Designing a minibinder against a ChsH2 zinc ribbon protein

The target is a ChsH2 rubredoxin-like zinc ribbon domain-containing protein from Actinomycetes, possibly just one domain of it.

Target sequence: MTTTSSALAQCSVARGVQGLADEFREIAEAHKTPVAQRCDRCGAGFFPPLLGCRECGSPELSWVSCGVTGTVGTFVTVHTAEATPSMAIPRRLLDKVPYTSVYVVPDALPAVRLPALMLGAQQERLAVGARVRLHDADGRTVHASIADDDAKEGR

Starting binder, 68 residues: LHFYPGEPDPDVTFNAPDDEPDAILLTRYPDDDDDDEYYVQQFRQDPETGNAVLVLRGPFADYLRLIQ

The two are predicted to dock like this:
Amino acid sequence: MTTTSSALAQCSVARGVQGLADEFREIAEAHKTPVAQRCDRCGAGFFPPLLGCRECGSPELSWVSCGVTGTVGTFVTVHTAEATPSMAIPRRLLDKVPYTSVYVVPDALPAVRLPALMLGAQQERLAVGARVRLHDADGRTVHASIADDDAKEGR
Amino acid sequence: LHFYPGEPDPDVTFNAPDDEPDAILLTRYPDDDDDDEYYVQQFRQDPETGNAVLVLRGPFADYLRLIQ
């Protein structure tokens, strides 16, 4: 399998955090793949984006693809739209309840924990260690679906 | 960013491997009139109930400023 961890672009850290956020959005849209950072000096991968490598401090960072396969780590499921007022479900997610935020460990970058949204009945099959595919068809919200065992959704 | 008082919600479940008590959700939807940027929610597992606590939410750029 061809690795998807090849660099997509060099990170620019000169314009601070707003520049980092803007670049993340632009790279995700341009490549339509889940994106994380990798240090050019020591090879450490990380998400969310940083201005310098957490391991060695180098500002020489690249945007890289997380690929399309991974394993479920943490997952958080909002089961009802009336969960609580303190859970203040964002307006854009109200009609998607029940939904799950899945932290995915990408095969291409196993040190990374990538957040993805999972919808539909497949959420009932989630477990730590489940295999998932990552989707970012429009370069915006990353979605996850159960891999190879999503017969209820894929058939 | 909006910070929350940290009350667990039984209708929001949290499942994690050992020693990974936090997670975020990152979303961005097309054609949103408010703006066209990523939005974050951060959740933590309440150690007593095991259910999710919403810690914060807001624009991703603000979250990135917090974690540097």

The site on the target spanned a strand from Gly73 to Val78, the nearby Ser101 and Tyr103, a stretch around Met87 and Pro90, and a greasy patch where Val17, Ala21 and Phe24 met the Phe47 to Leu51 loop. Arg25, Arg92 and Arg140 supplied positive charge.

All structures and binding changes here were computed, not measured in the lab. Each mutant was compared with the parent, the best design up to that point. Edited residues belong to the binder, and the residues they contact belong to the target.

1. Leu64 to Ile and Ile67 to Thr, both in the binder's helix, were favored by the calculation. Ile64 kept leucine's contacts with Ala21 and Pro49 and added Val17, staying hydrophobic against a hydrophobic patch. The smaller Thr67 held Pro48, gave up Leu50 and made a backbone hydrogen bond to Arg54. Both edits were carried forward.

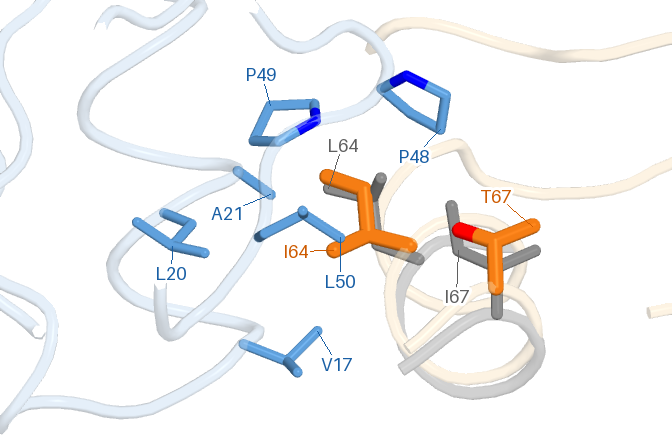
Leu64 to Ile and Ile67 to Thr, with old side chains in gray, new ones in orange, and target residues including Val17, Ala21, Pro48 and Pro49 in blue. In every panel, a dashed line is a polar contact in that particular model; the text follows the consensus of the predictions, so the two can differ.

2. Leu25 to Val in the second strand, with Glu37 to Gln in a loop, was disfavored. Valine still touched Ser101 and added Tyr99, but neutral Gln37 lost glutamate's salt bridge to target Arg25. That loss may have outweighed relief from the like charge of target Asp22.

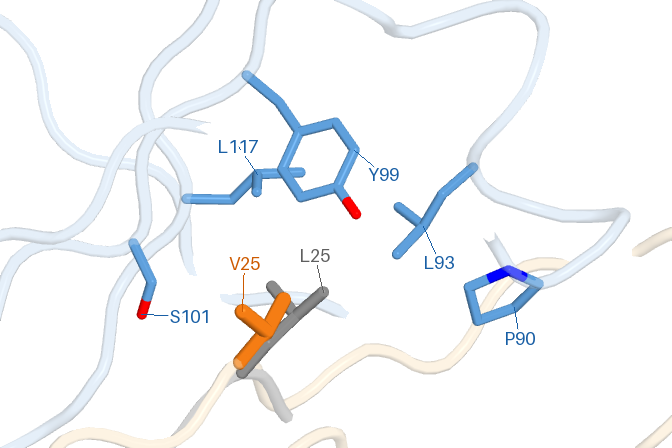
Leu25 to Val near target Tyr99, Ser101 and Leu117.

3. The calculation strongly disfavored Leu25 to Ala with Tyr38 to Asp, in the second and third strands. No reliable complex emerged. Leu25 had touched Ser101, while Tyr38 had lain against Phe24, Arg25 and Arg140 and hydrogen bonded to the target backbone. Shrinking both side chains may have removed too much packing.

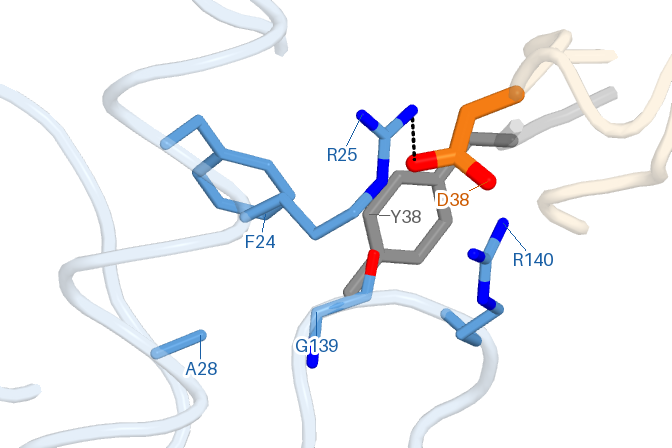
Tyr38 to Asp near target Phe24, Arg25 and Arg140.

4. Pro17 to Tyr, Gln41 to Tyr and Arg65 to Ile were together heavily disfavored. The loop proline had nestled against Gly73, Thr74 and Val128, and the helix arginine against Val17. Gln41, in the third strand, had hydrogen bonded to the backbone of Met87 and Ala88. Two bulky rings may not have fitted, but the binder's placement was too uncertain to tell.

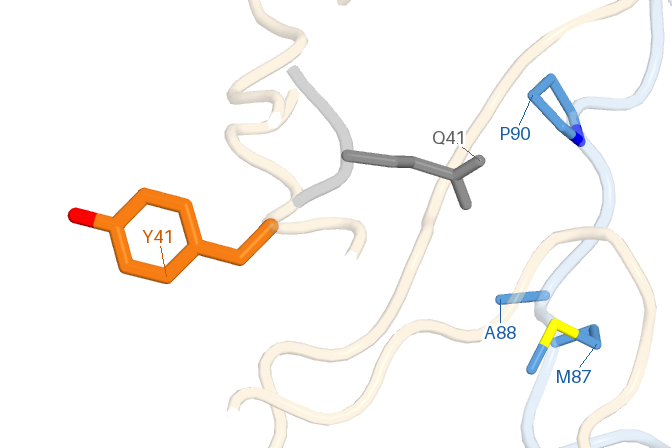
Gln41 to Tyr, laid onto the parent's pose, near target Met87, Ala88 and Pro90.

5. The mutant combining Asp9 to Tyr, Phe14 to Tyr and Asp32 to Glu was disfavored. In the first strand, Tyr14 preserved the packing on Thr74 and Val76, and the longer loop residue Glu32 reached Arg92. Tyr9, however, found no lasting partner, whereas the loop aspartate had hydrogen bonded to Thr84 and touched Met87. That seemed the likeliest cost.

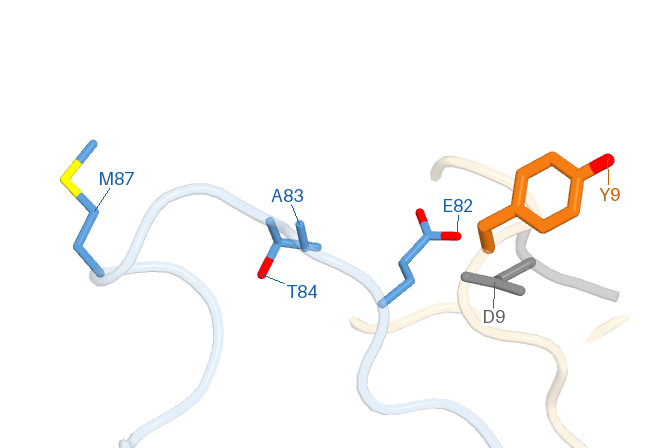
Asp9 to Tyr near target Ala83, Thr84 and Met87.

6. Tyr38 to His with Phe60 to Tyr was strongly disfavored, and the complex could not be modelled with confidence. Phe60, in the helix, had sat among Phe24, Phe47, Pro48 and Pro49, where an added hydroxyl might lack a partner. Histidine may also have been a poor substitute for tyrosine's packing beside Arg25 and Arg140.

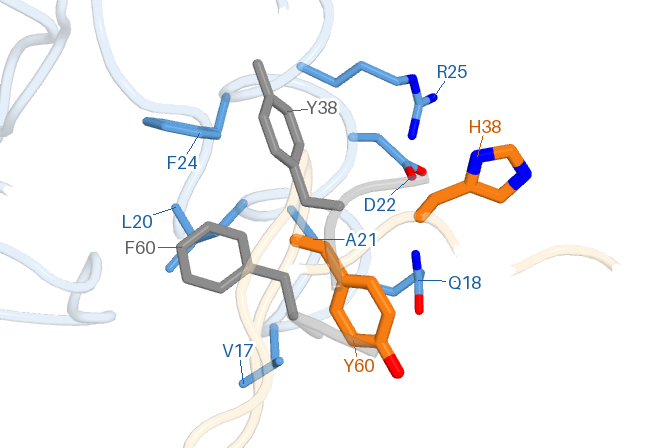
Phe60 to Tyr and Tyr38 to His, laid onto the parent's pose, near target Leu20, Ala21, Phe24 and Arg25.

7. Gln41 to Glu and Ile64 to Gln were disfavored by a wide margin. Glutamate lacks glutamine's hydrogen-bond donor, and the bonds to the Met87 and Ala88 backbone disappeared. Polar Gln64 left Val17, Ala21 and Pro49 and only grazed Leu50. Either mismatch could have been damaging.

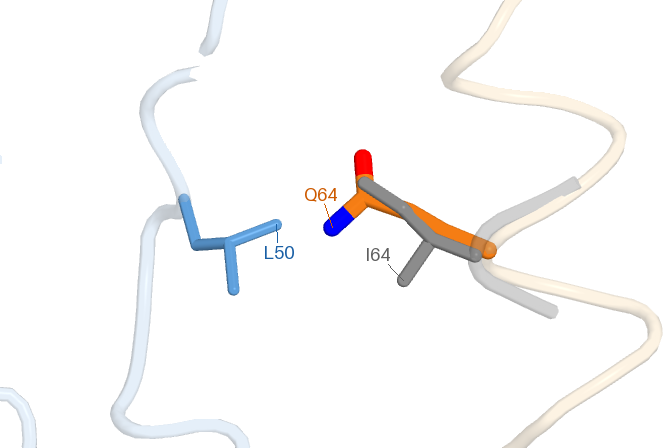
Ile64 to Gln near target Leu50, with the parent laid onto the new pose.

8. Arg28 to Asn in the second strand, paired with Ile64 to Tyr, was disfavored. The binder shifted on the target. Arg28 had formed a salt bridge with Glu29, despite lying near Arg25 and Arg140, while the shorter asparagine held on to nothing. Tyr64 touched only Leu50, perhaps being too large for isoleucine's niche.

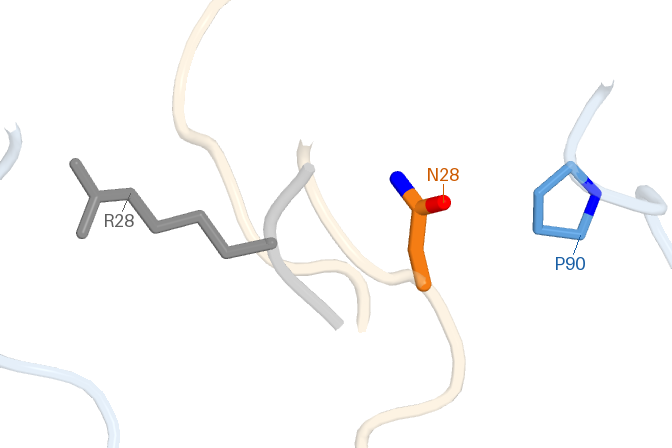
Arg28 to Asn near target Pro90, with the parent laid onto the new pose.

9. The calculation disfavored Asp22 to Tyr in a loop with Ala52 to Ser in the fourth strand. Position 22 only brushed Thr74 and Tyr103 before and after, and position 52 stayed at the fringe of Val76. Binder Val12 lost its packing on Val78 and Met87, but the edited residues' own contacts did not explain the result.

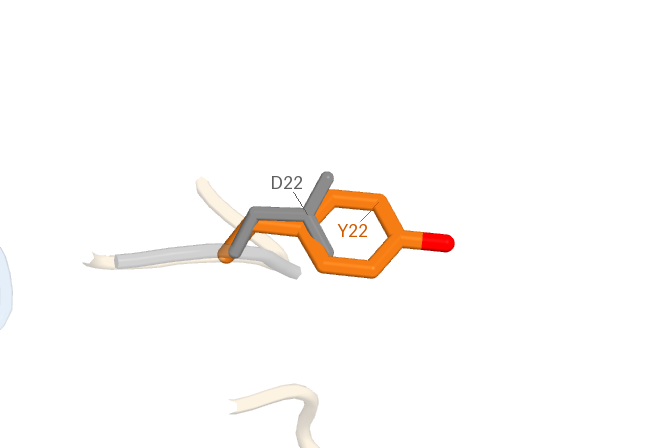
Asp22 to Tyr, with no target residue close enough to draw.

10. Asp35 to Pro and Tyr38 to Met were favored by the calculation. The loop aspartate had lacked a stable partner, whereas the backbone of Pro35 hydrogen bonded to Arg140. Met38 kept only the packing on Arg140, so tyrosine's ring and hydrogen bonds were dispensable in this pairing. Proline may have stiffened the loop, with methionine's flexible chain suiting the arginine's nonpolar stem. This mutant became the parent.

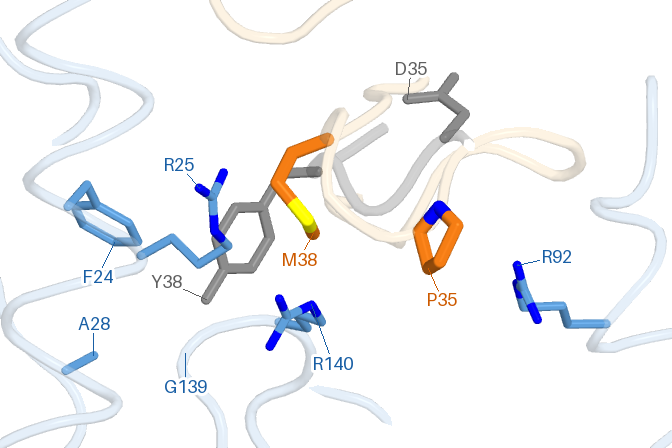
Tyr38 to Met and Asp35 to Pro near target Phe24, Arg25, Arg92 and Arg140.

11. Two second-strand edits, Leu26 to Phe and Tyr29 to Leu, were disfavored. Phe26 kept Phe47 and gained Pro115 but lost the packing and backbone hydrogen bond with Tyr103. Leu29 retained Pro90 while losing Leu93, Leu117 and tyrosine's hydrogen bond to Ser101. The strand appeared less well anchored.

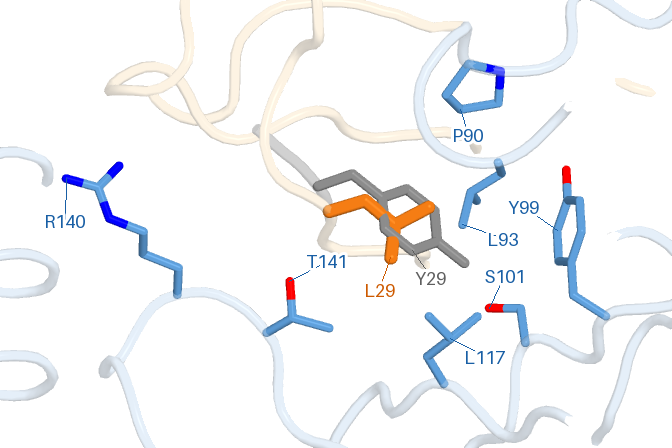
Tyr29 to Leu near target Pro90, Leu93, Ser101 and Leu117.

12. Ala16 to Ser with Gln68 to Ala was sharply disfavored. The loop serine made fuller contact with Thr74 than alanine had. At the binder's C-terminus, though, Gln68 had packed on Leu50 and Leu51 and hydrogen bonded to the backbone of Pro49 and Leu51. Alanine did neither, which probably explained much of the drop.

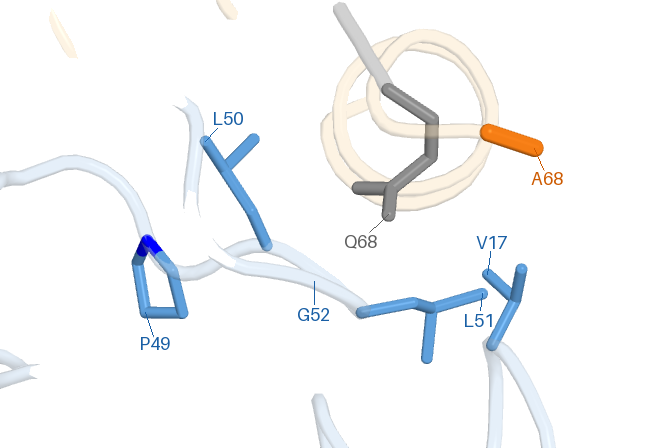
Gln68 to Ala near target Pro49, Leu50 and Leu51.

13. The calculation heavily disfavored Thr13 to Asn, Ala23 to Val and Ala61 to Ser. Asn13 kept the first strand's bonds to Thr77 and His79, loop residue Val23 gained packing on Thr74, Val76 and Tyr103, and Ser61 in the helix loosened from Gln18. These contacts hardly accounted for so large a fall, though asparagine is generally less suited to strands than threonine.

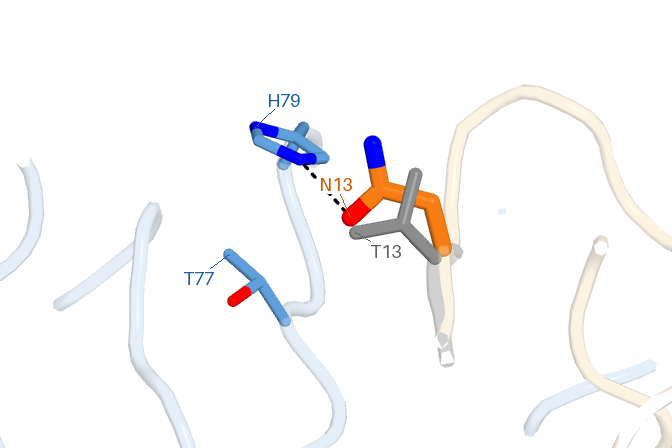
Thr13 to Asn beside target Thr77 and His79.

14. Leu26 to Ile and Pro30 to Asp, both in the second strand, were disfavored. Asp30 turned proline's glancing contact with Arg140 into a salt bridge. Ile26 gained Pro115 but lost Phe47 and, like phenylalanine earlier, the backbone hydrogen bond to Tyr103. The new charge pair may not have repaid those losses.

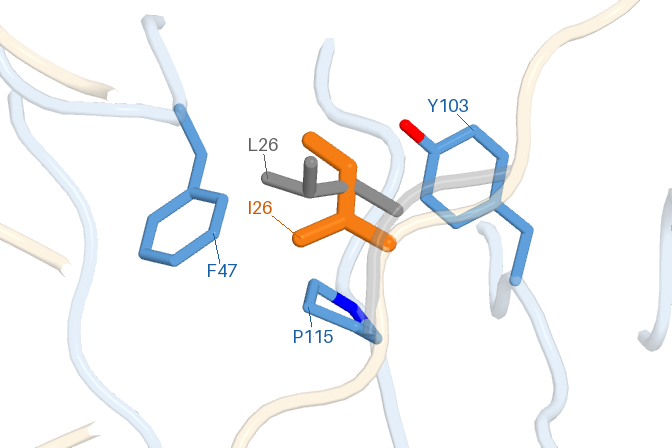
Leu26 to Ile near target Phe47, Tyr103 and Pro115.

15. Combining Leu26 to Asp, Tyr29 to Lys and Asp36 to Glu was disfavored by the calculation. Asp26 traded Phe47 and Tyr103 for a hydrogen bond to Ser101. Lys29 left tyrosine's hydrophobic neighbors for Arg92 and Arg140, both of like charge, and the loop acid at 36 moved its salt bridge from Arg140 to Arg25. Charged side chains seemed poor replacements for the strand's packing.

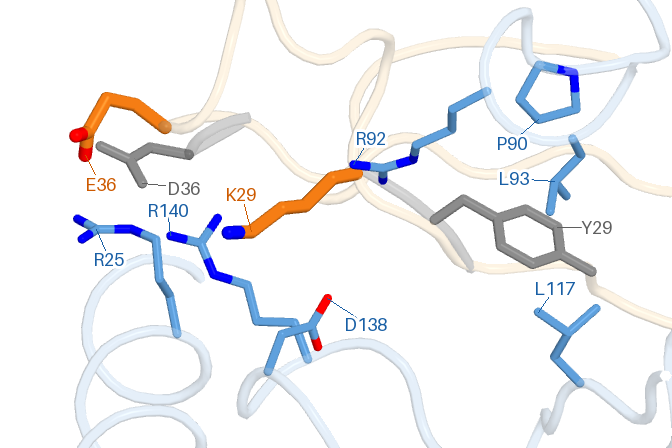
Tyr29 to Lys and Asp36 to Glu near target Arg25, Arg92, Leu93 and Arg140.

16. Ala16 to Leu, Leu26 to Val and Ala61 to Phe were strongly disfavored, leaving no trustworthy binding arrangement. Ala16 had skimmed Thr74 and Val128, and Ala61 had rested on Gln18, so larger side chains may have crowded the target. Valine may also have disturbed leucine's hold on Phe47 and Tyr103.

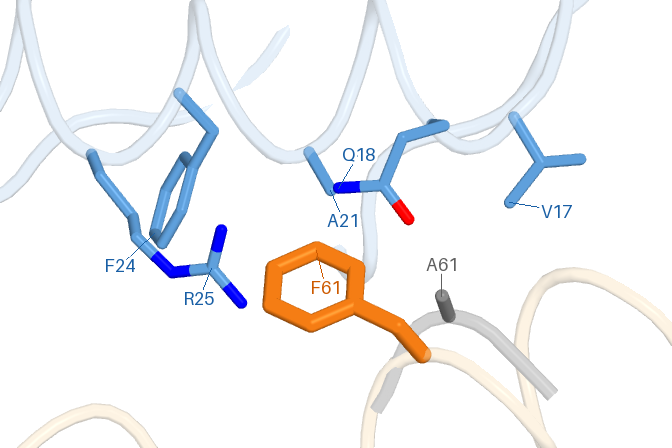
Ala61 to Phe near target Val17, Gln18 and Ala21.

17. The calculation disfavored Asp11 to Gln, Val12 to Ala and Asp36 to Leu by a large margin. The binder changed position. Just before the first strand, Gln11 kept the backbone pairing with His79 but swapped Thr80 for Glu82. Ala12 still touched Val78 but no longer Met87. Leu36 ended up on Val17 and Ala21, without the Arg140 salt bridge. Loosening two separate anchors may have allowed the slip.

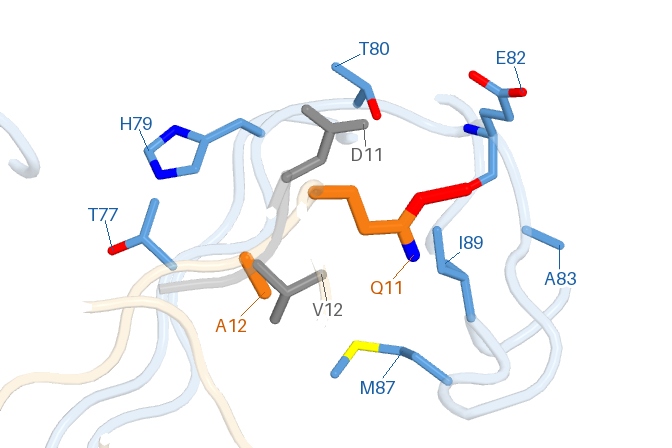
Asp11 to Gln and Val12 to Ala near target His79, Thr80, Glu82 and Met87.

18. Pro5 to Asp, Thr27 to Asn and Ile64 to Leu were favored. Position 5, in a loop, had no persistent target contact either way. In the second strand, Asn27 hydrogen bonded to Ser101, which threonine had only skirted. The restored Leu64 packed on Ala21, Pro48 and Pro49, giving up Val17. The new hydrogen bond plausibly helped, though it was not tested alone. All three edits were kept.

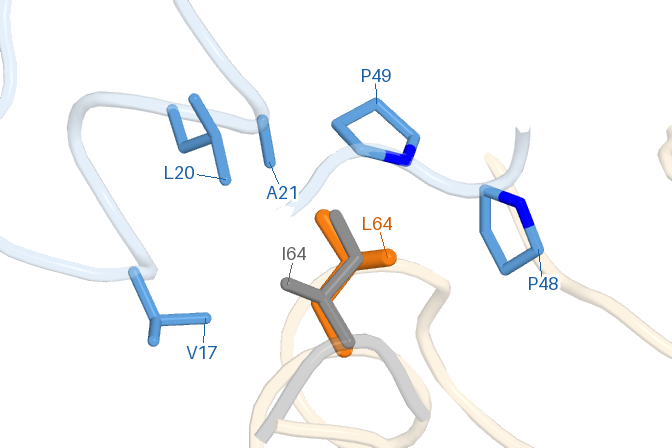
Ile64 to Leu near target Val17, Ala21, Pro48 and Pro49.

Mutant 18 was the best design overall, with a confidently modelled interface, and the calculation strongly favored it over the start. Its net edits were Pro5 to Asp, Thr27 to Asn, Asp35 to Pro, Tyr38 to Met and Ile67 to Thr.

Final binder: LHFYDGEPDPDVTFNAPDDEPDAILLNRYPDDDDPDEMYVQQFRQDPETGNAVLVLRGPFADYLRLTQ

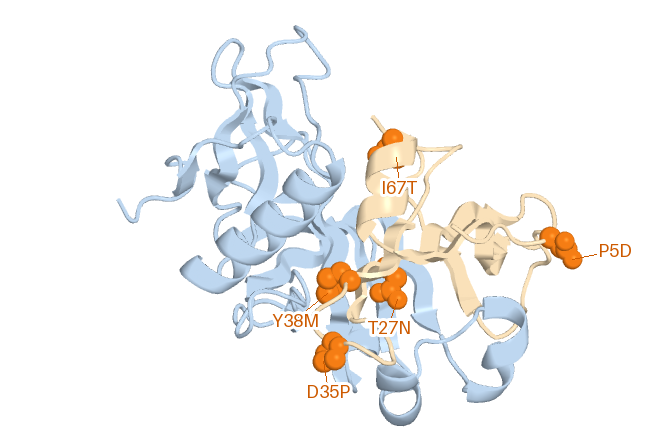
The final complex, with the target in pale blue, the binder in pale orange and side chains that differ from the start as orange spheres.

Every mutant carried several edits, so preferences at single positions remain inferences. The predictions favored a binder whose residues 11 to 15 paired backbone to backbone with target Phe75, Thr77 and His79, with hydrophobic Val12 and Phe14 alongside. In the binder's second strand, they favored Leu25 and Leu26 against target Tyr103, and Asn27 bonding to target Ser101.

On the target's greasy patch, the predictions favored binder Phe60 and an aliphatic Leu or Ile at 64. Binder Gln41 and Gln68 supplied amides for exposed target backbone, and Asp9 a small polar partner near target Ser86. Target Arg140 was best served by binder Asp36, with Pro35 and Met38 nearby.

The changes to avoid, by these predictions, were polar or aromatic residues at binder position 64, removal of the amides at 41 and 68, and replacement of Leu26. Bulky side chains at 16, 17 and 61 were also suspect, as they appeared only in mutants that could not be placed reliably on the target.